# Substitutions in a minibinder for a NifU N-terminal domain protein

The target was the NIF system FeS cluster assembly NifU N-terminal domain-containing protein from unclassified Candidatus Rokubacteria.

Target sequence: MMREPDGVGEGEYPECMDLARVYLRVRRGRVVEARFQSYGCGPTIATSSAGTELITGAPLEELVELSSARVERAVGGLPEDRAHAAEVVSAAIRAAARDALGRMGRT

Starting minibinder: GLKRTYSIELVFRKGEDEATLMRPGLEIESYQELIAIADREIAHLRSWGFELLERALSEEEVVLNN

Predicted complex (target, then binder):
């Protein structure tokens, strides 16, 4: 959880009851702090941690189209039956980046 | 008849981040198997730097209507 975030986003995979929520603090268009909350299986939780570390320092515009493949590489790869973890987390990151851009005056 | 279902709920922390691992409705043969699954999940997330805060394992009887 993050006090006064600049952007918040969620991704979910209802079939497995997986959820990731990502919180961003932004300065000068870049992520200076990323936090998460995660619910679900072990791979989704591990991927949430790796994903928030991946995006720290990145420009917001880069994150609005962040691929699940990029997140999968950050966690060190996923078995095929766990690939949804990367999609859940990348979706949360994309949503958080879009939210942050919207708050900055693109409403 | 009667059927038993099992569930795992584990709460972890890594720095200022929190995560909840949930395995509801496990169709396994015993409570000892439930413990073994929970221990493996804990070890896995500890290898990622998480610290266990809470552990809840449950067994529930379910009445089946045929």
């Amino acid at each position: 959880m993050m006090r006064e975030p600049d952007g918040v986003g969620e991704g979910e995979y209802p079939e497995c009851m997986d959820l990731a929520r990502v919180y961003l603090r932004v300065r000068r268009g870049r992520v200076v702090e990323a936090r998460f909350q995660s619910y679900g299986c072990g791979p989704t939780i591990a991927t949430s941690s790796a994903g928030t570390e991946l995006i720290t320092g990145a420009p917001l515009e880069e994150l609005v189209e962040l691929s699940s493949a990029r997140v999968e590489r950050a966690v060190g790869g996923l078995p095929e039956d766990r690939a949804h973890a990367a999609e859940v987390v990348s979706a949360a990151i994309r949503a958080a980046a879009r939210d942050a851009l919207g708050r900055m005056g693109r409403t | 008849g009667l059927k038993r279902t099992y569930s795992i709920e584990l709460v972890f922390r890594k720095g200022e981040d929190e995560a909840t691992l949930m395995r509801p409705g496990l169709e396994i043969e015993s409570y000892q198997e439930l413990i073994a699954i929970a221990d493996r999940e804990i070890a896995h997330l500890r290898s990622w730097g998480f610290e266990l805060l809470e552990r809840a394992l449950s067994e529930e009887e379910v009445v089946l209507n045929n």

Every structure here, and every gain, loss or tie, is a computed estimate rather than a measurement.

## L21M

We begin with L21M, in the binder's second strand, which came out far behind in the prediction. Leucine had packed against the target's C41 and I45, whereas methionine reached only C41. Both are hydrophobic, so the branched shape of leucine probably mattered for touching the two together.

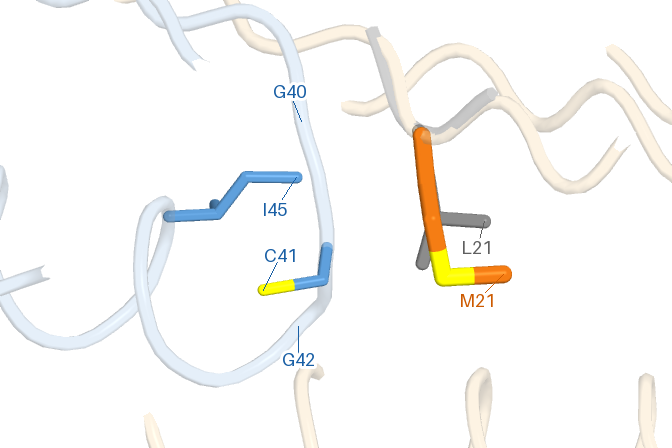
L21M is shown with the old side chain in gray, the new one in orange, and target G40, C41, G42 and I45 in blue. In every panel, a dashed line is a polar contact in that particular model; only those that persist from model to model count as bonds in the text.

## F50T

With F50T, in a binder loop, predicted affinity decreased sharply. Phenylalanine had rested on the target's F36, I45 and S49, and the threonine candidate could not be placed reliably. A small, polar side chain presumably could not cover that largely hydrophobic patch.

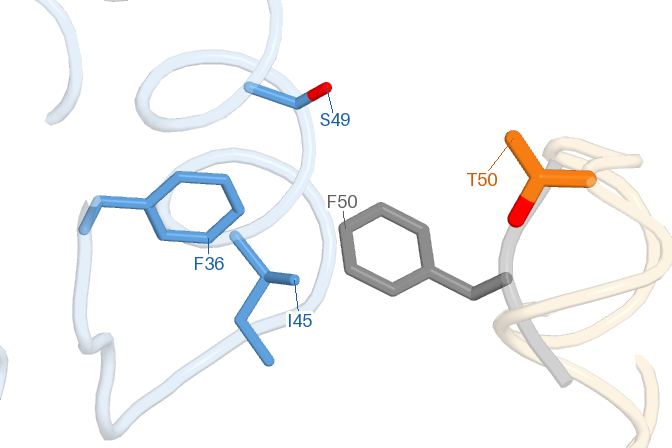
F50T, laid onto the earlier design's pose, is shown with target F36, I45 and S49.

## D17E

D17E, in the second strand, was predicted to be strongly deleterious. Yet glutamate, like aspartate, packed against the target's R35 and F36 and hydrogen-bonded to the F36 backbone. The contacts offered no explanation, though the extra methylene may have been awkward to accommodate.

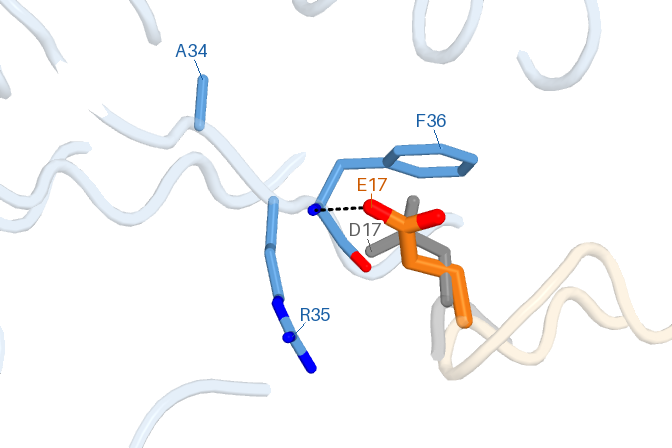
D17E is shown with target A34, R35 and F36.

## E18D

Next door, E18D was predicted to be neutral. Glutamate had only grazed the target's F36, Q37 and S38, while the aspartate candidate made a backbone-to-backbone hydrogen bond with S38. Such a bond needs no particular side chain, which may be why shortening this one mattered little. We still had the starting sequence as the working design.

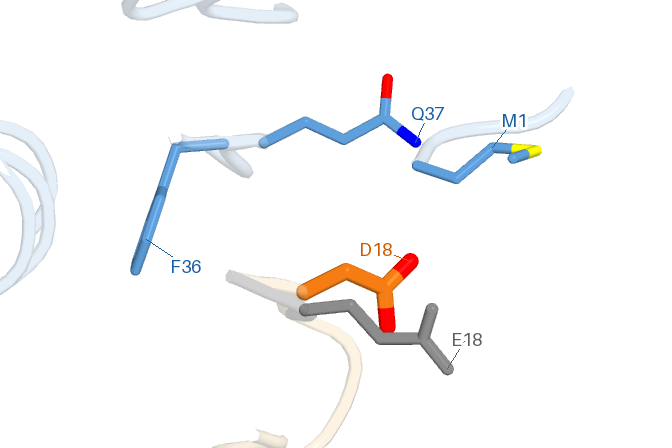
E18D is shown with target M1, F36 and Q37.

## D17N

Back at position 17, D17N came out ahead in the prediction and became the working design. Asparagine preserved the packing on target R35 and F36 and the hydrogen bond to the F36 backbone, so the contacts alone did not explain the gain. Perhaps a neutral amide of about aspartate's size was easier to shield from water against the target's strand.

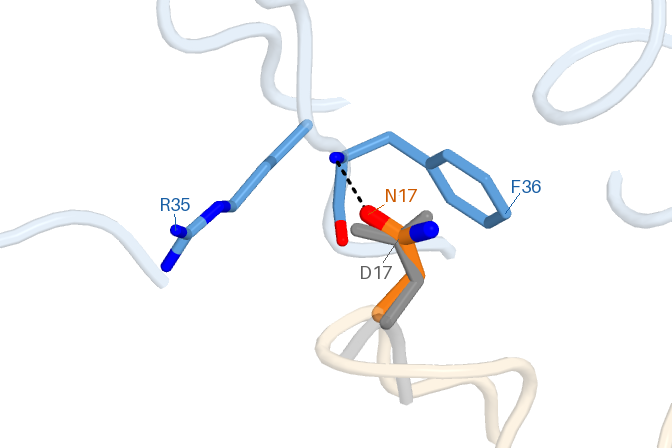
D17N is shown with target R35 and F36.

## A19W

Computed binding went down steeply with A19W, also in the second strand. Alanine had sat against the target's S38 and I45, and with tryptophan no trustworthy arrangement of the complex emerged. The likely reading is that a space suited to a methyl group had no room for an indole.

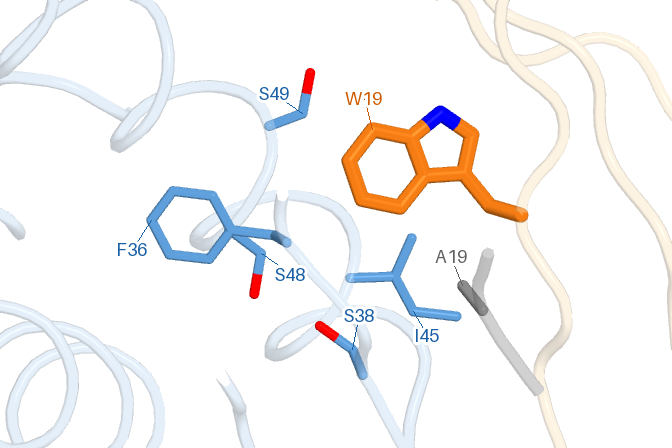
A19W is shown with target F36, S38, I45, S48 and S49.

## L45M

Moving to the binder's first helix, the L45M candidate was predicted to bind worse. Leucine had packed on G42, I45 and A46 of the target's helix, and methionine kept only the first two. The backbone hydrogen bond from binder E18 to target S38 also disappeared. The more flexible chain may have seated the binder less precisely.

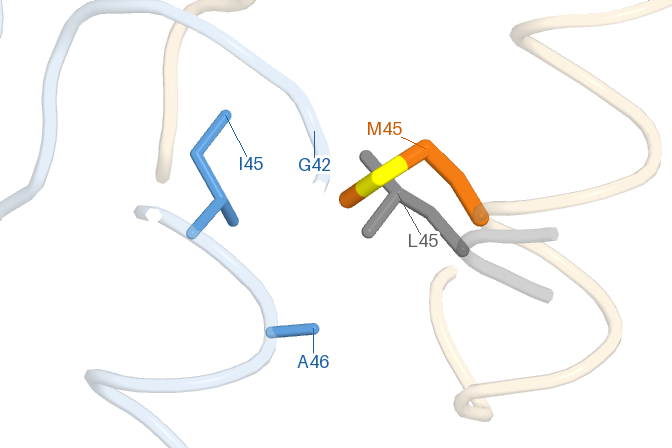
L45M is shown with target G42, I45 and A46.

## L45I

L45I fell far behind the working design in the prediction. Isoleucine also held on to target G42 and I45 and missed A46. In addition, binder A19 lost target S38, and binder L21 lost target C41 and I45. Notice that this was just an isomer of leucine: branching nearer the backbone apparently disturbed the packing of the neighboring strand.

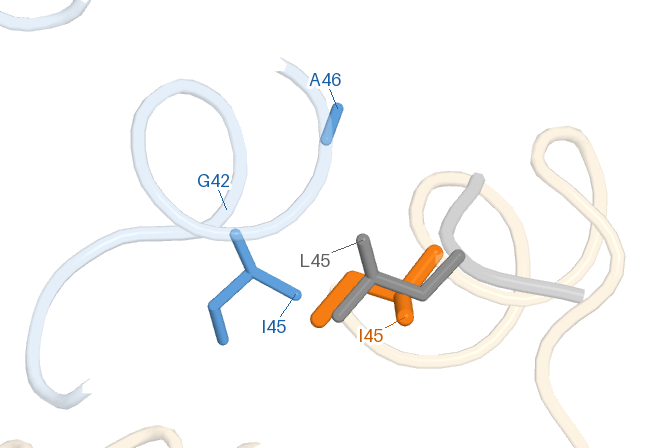
L45I is shown with target G42, I45 and A46.

## E41D

In the same helix, E41D left predicted affinity essentially unchanged, and it was not kept. Glutamate had merely brushed the target's G42, and aspartate made no consistent contact. There was seemingly little to lose at this peripheral position.

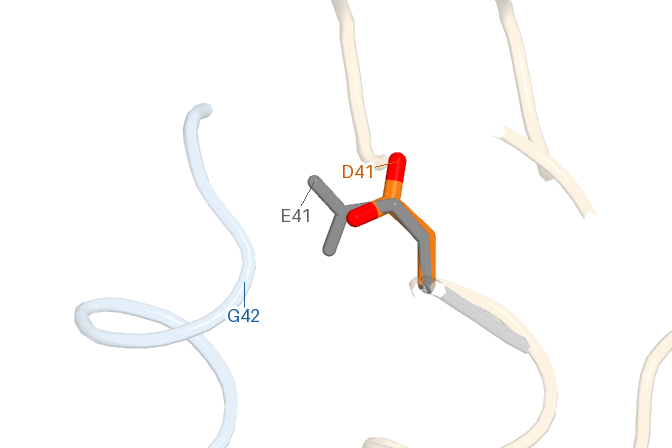
E41D is shown with target G42.

## M22V

M22V, in the second strand, was predicted to be beneficial, and it joined D17N in the working design. Methionine had packed on target Y39 and made a backbone hydrogen bond with G40. Valine did both and also packed against G40. Its compact shape and its preference for strands plausibly helped the two backbones lie close together.

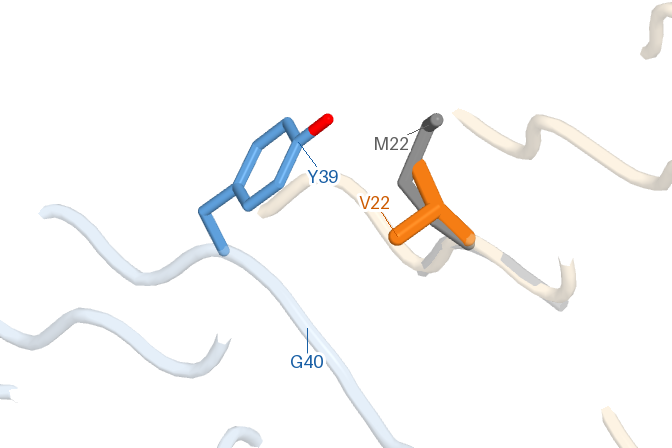
M22V is shown with target Y39 and G40.

## L45E

With L45E, computed binding went down a long way. Where leucine had packed on target G42, I45 and A46, glutamate only skimmed G42 and I45. Binder L21 also lost target C41, and binder W48 lost target A50. A carboxylate was probably costly to bury on this nonpolar surface.

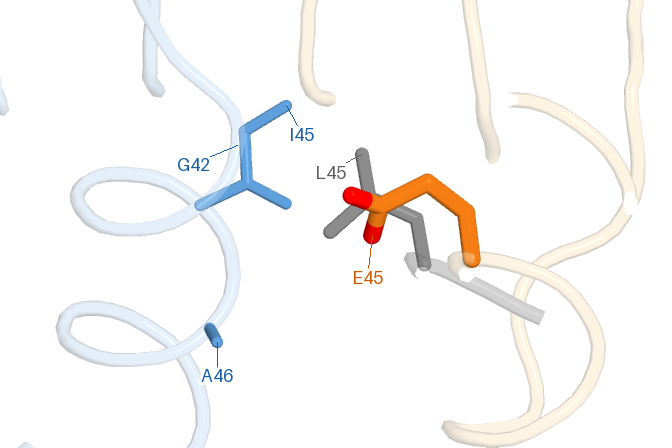
L45E is shown with target G42, I45 and A46.

## L21S

The L21S candidate was predicted to bind much worse. Leucine's packing on target C41 and I45 gave way to faint contacts with G40, C41, G42 and I45. Binder E41 gained packing and a hydrogen bond to the backbone at target G42, but binder E18 lost its backbone bond to S38 and binder V22 its packing on G40. Serine was presumably too small and polar to fill leucine's place.

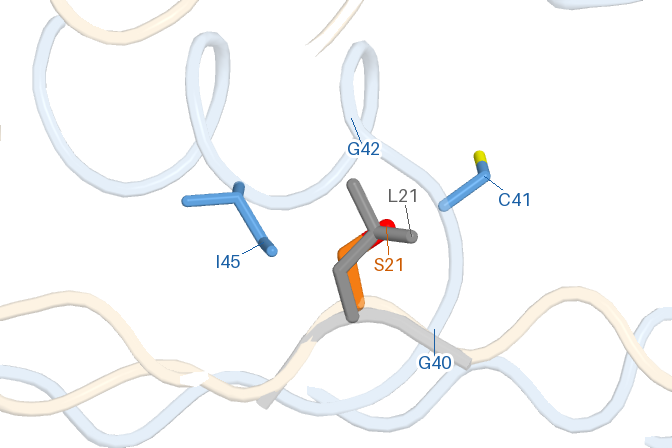
L21S is shown with target G40, C41, G42 and I45.

## V22F

Predicted affinity decreased with V22F. Phenylalanine retained the packing on target Y39 and the backbone hydrogen bond to G40, but gave up valine's packing against G40. That was the pattern we saw with methionine, suggesting that larger side chains fitted this spot less closely.

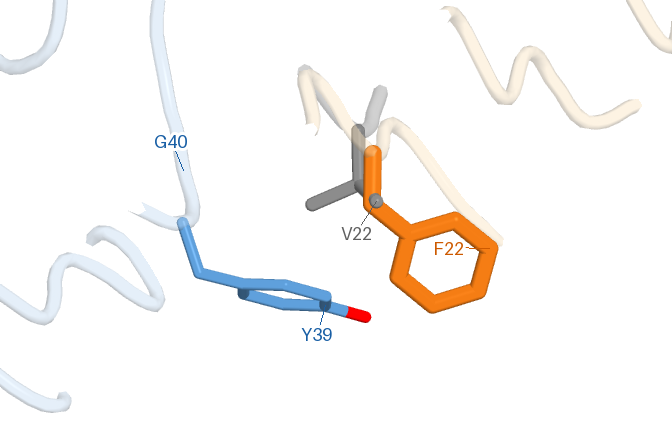
V22F is shown with target Y39 and G40.

## H44F

H44F, in the first helix, came out about level in the prediction and was not carried forward. Histidine had lain lightly against target G42, P43 and A46. Phenylalanine packed on all three, but binder L45 lost its contact with A46, so the gain and the loss may have canceled.

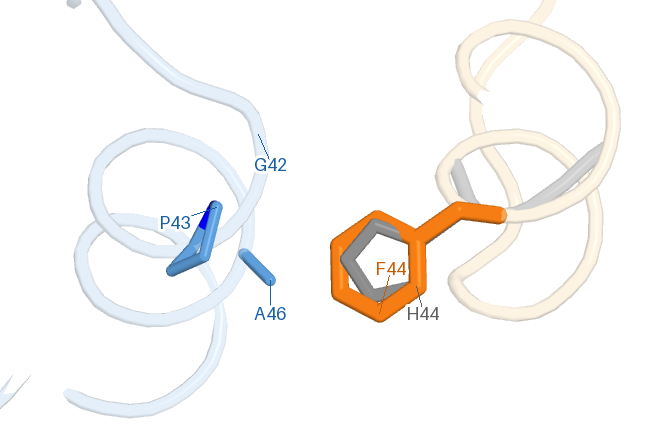
H44F is shown with target G42, P43 and A46.

## N17H

N17H was predicted to be deleterious. Histidine matched asparagine's packing on target R35 and F36 and its hydrogen bond to the F36 backbone, while binder L45 lost target A46. That same loss had accompanied the neutral H44F, so the contacts did not settle the cause. The ring may simply have been too bulky.

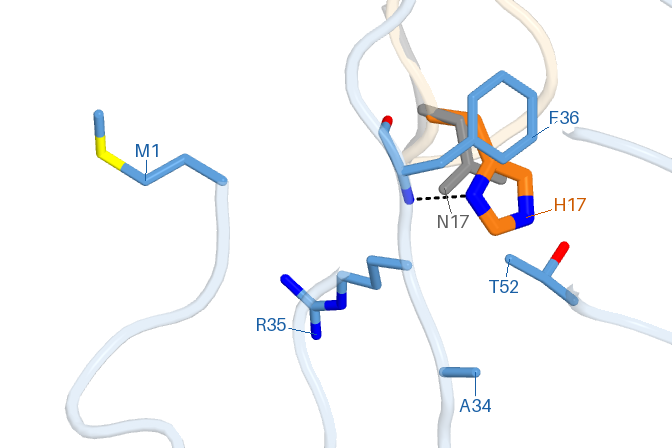
N17H is shown with target M1, A34, R35, F36 and T52.

## N17M

For N17M, predicted affinity decreased greatly. Methionine still packed on target R35 and F36, but it has no amide, and the hydrogen bond to the F36 backbone was gone. That loss probably contributed, although glutamate and histidine had shown that keeping the bond was not enough.

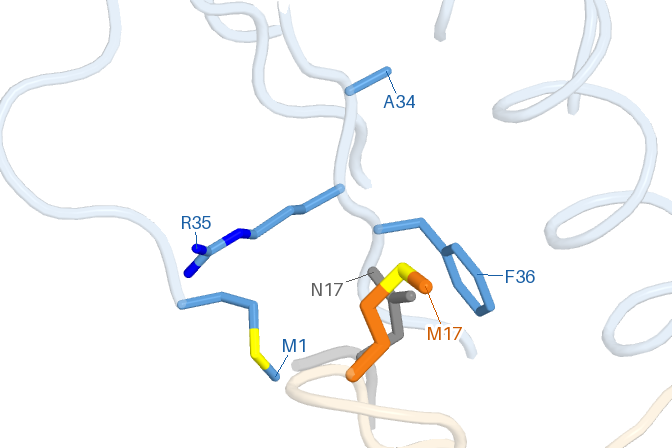
N17M is shown with target M1, A34, R35 and F36.

## The resulting design

The best design overall carried D17N and M22V. It was predicted to bind far better than the starting minibinder, with a confidently modelled interface.

Final sequence: GLKRTYSIELVFRKGENEATLVRPGLEIESYQELIAIADREIAHLRSWGFELLERALSEEEVVLNN

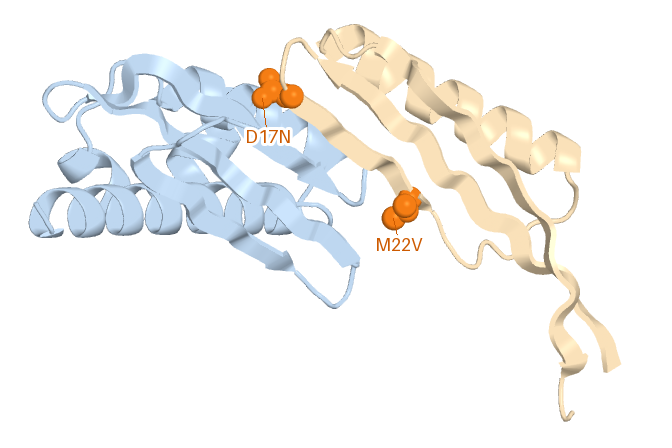
The whole final complex is shown with the target in pale blue, the binder in pale orange, and the side chains changed by D17N and M22V as orange spheres.

## What this target wants from a binder

So what should you take away? First, the predictions favor a binder strand paired with the target's F36 to G40 stretch, through backbone hydrogen bonds from binder positions 18, 20 and 22. Along that strand they favor a short, neutral hydrogen-bonding side chain at 17, asparagine, facing target R35 and F36. They also favor a small alanine at 19 and a compact valine at 22.

Second, they favor closely fitted hydrophobic side chains around the target's I45: leucine at 21, leucine at 45 and phenylalanine at 50. Binder W48 extended that surface to target A46, A50 and V75, and binder K14 formed a hydrogen bond with target S49 and a salt bridge with E53, though neither position was varied.

The predictions argue against longer or bulkier residues at 17, 19 and 22, and against polar or charged replacements at 21, 45 and 50. Even methionine at 21, or methionine or isoleucine at 45, lowered computed binding, so shape appeared to matter alongside hydrophobicity. Positions 18, 41 and 44 each tolerated the one substitution tried, without a predicted gain.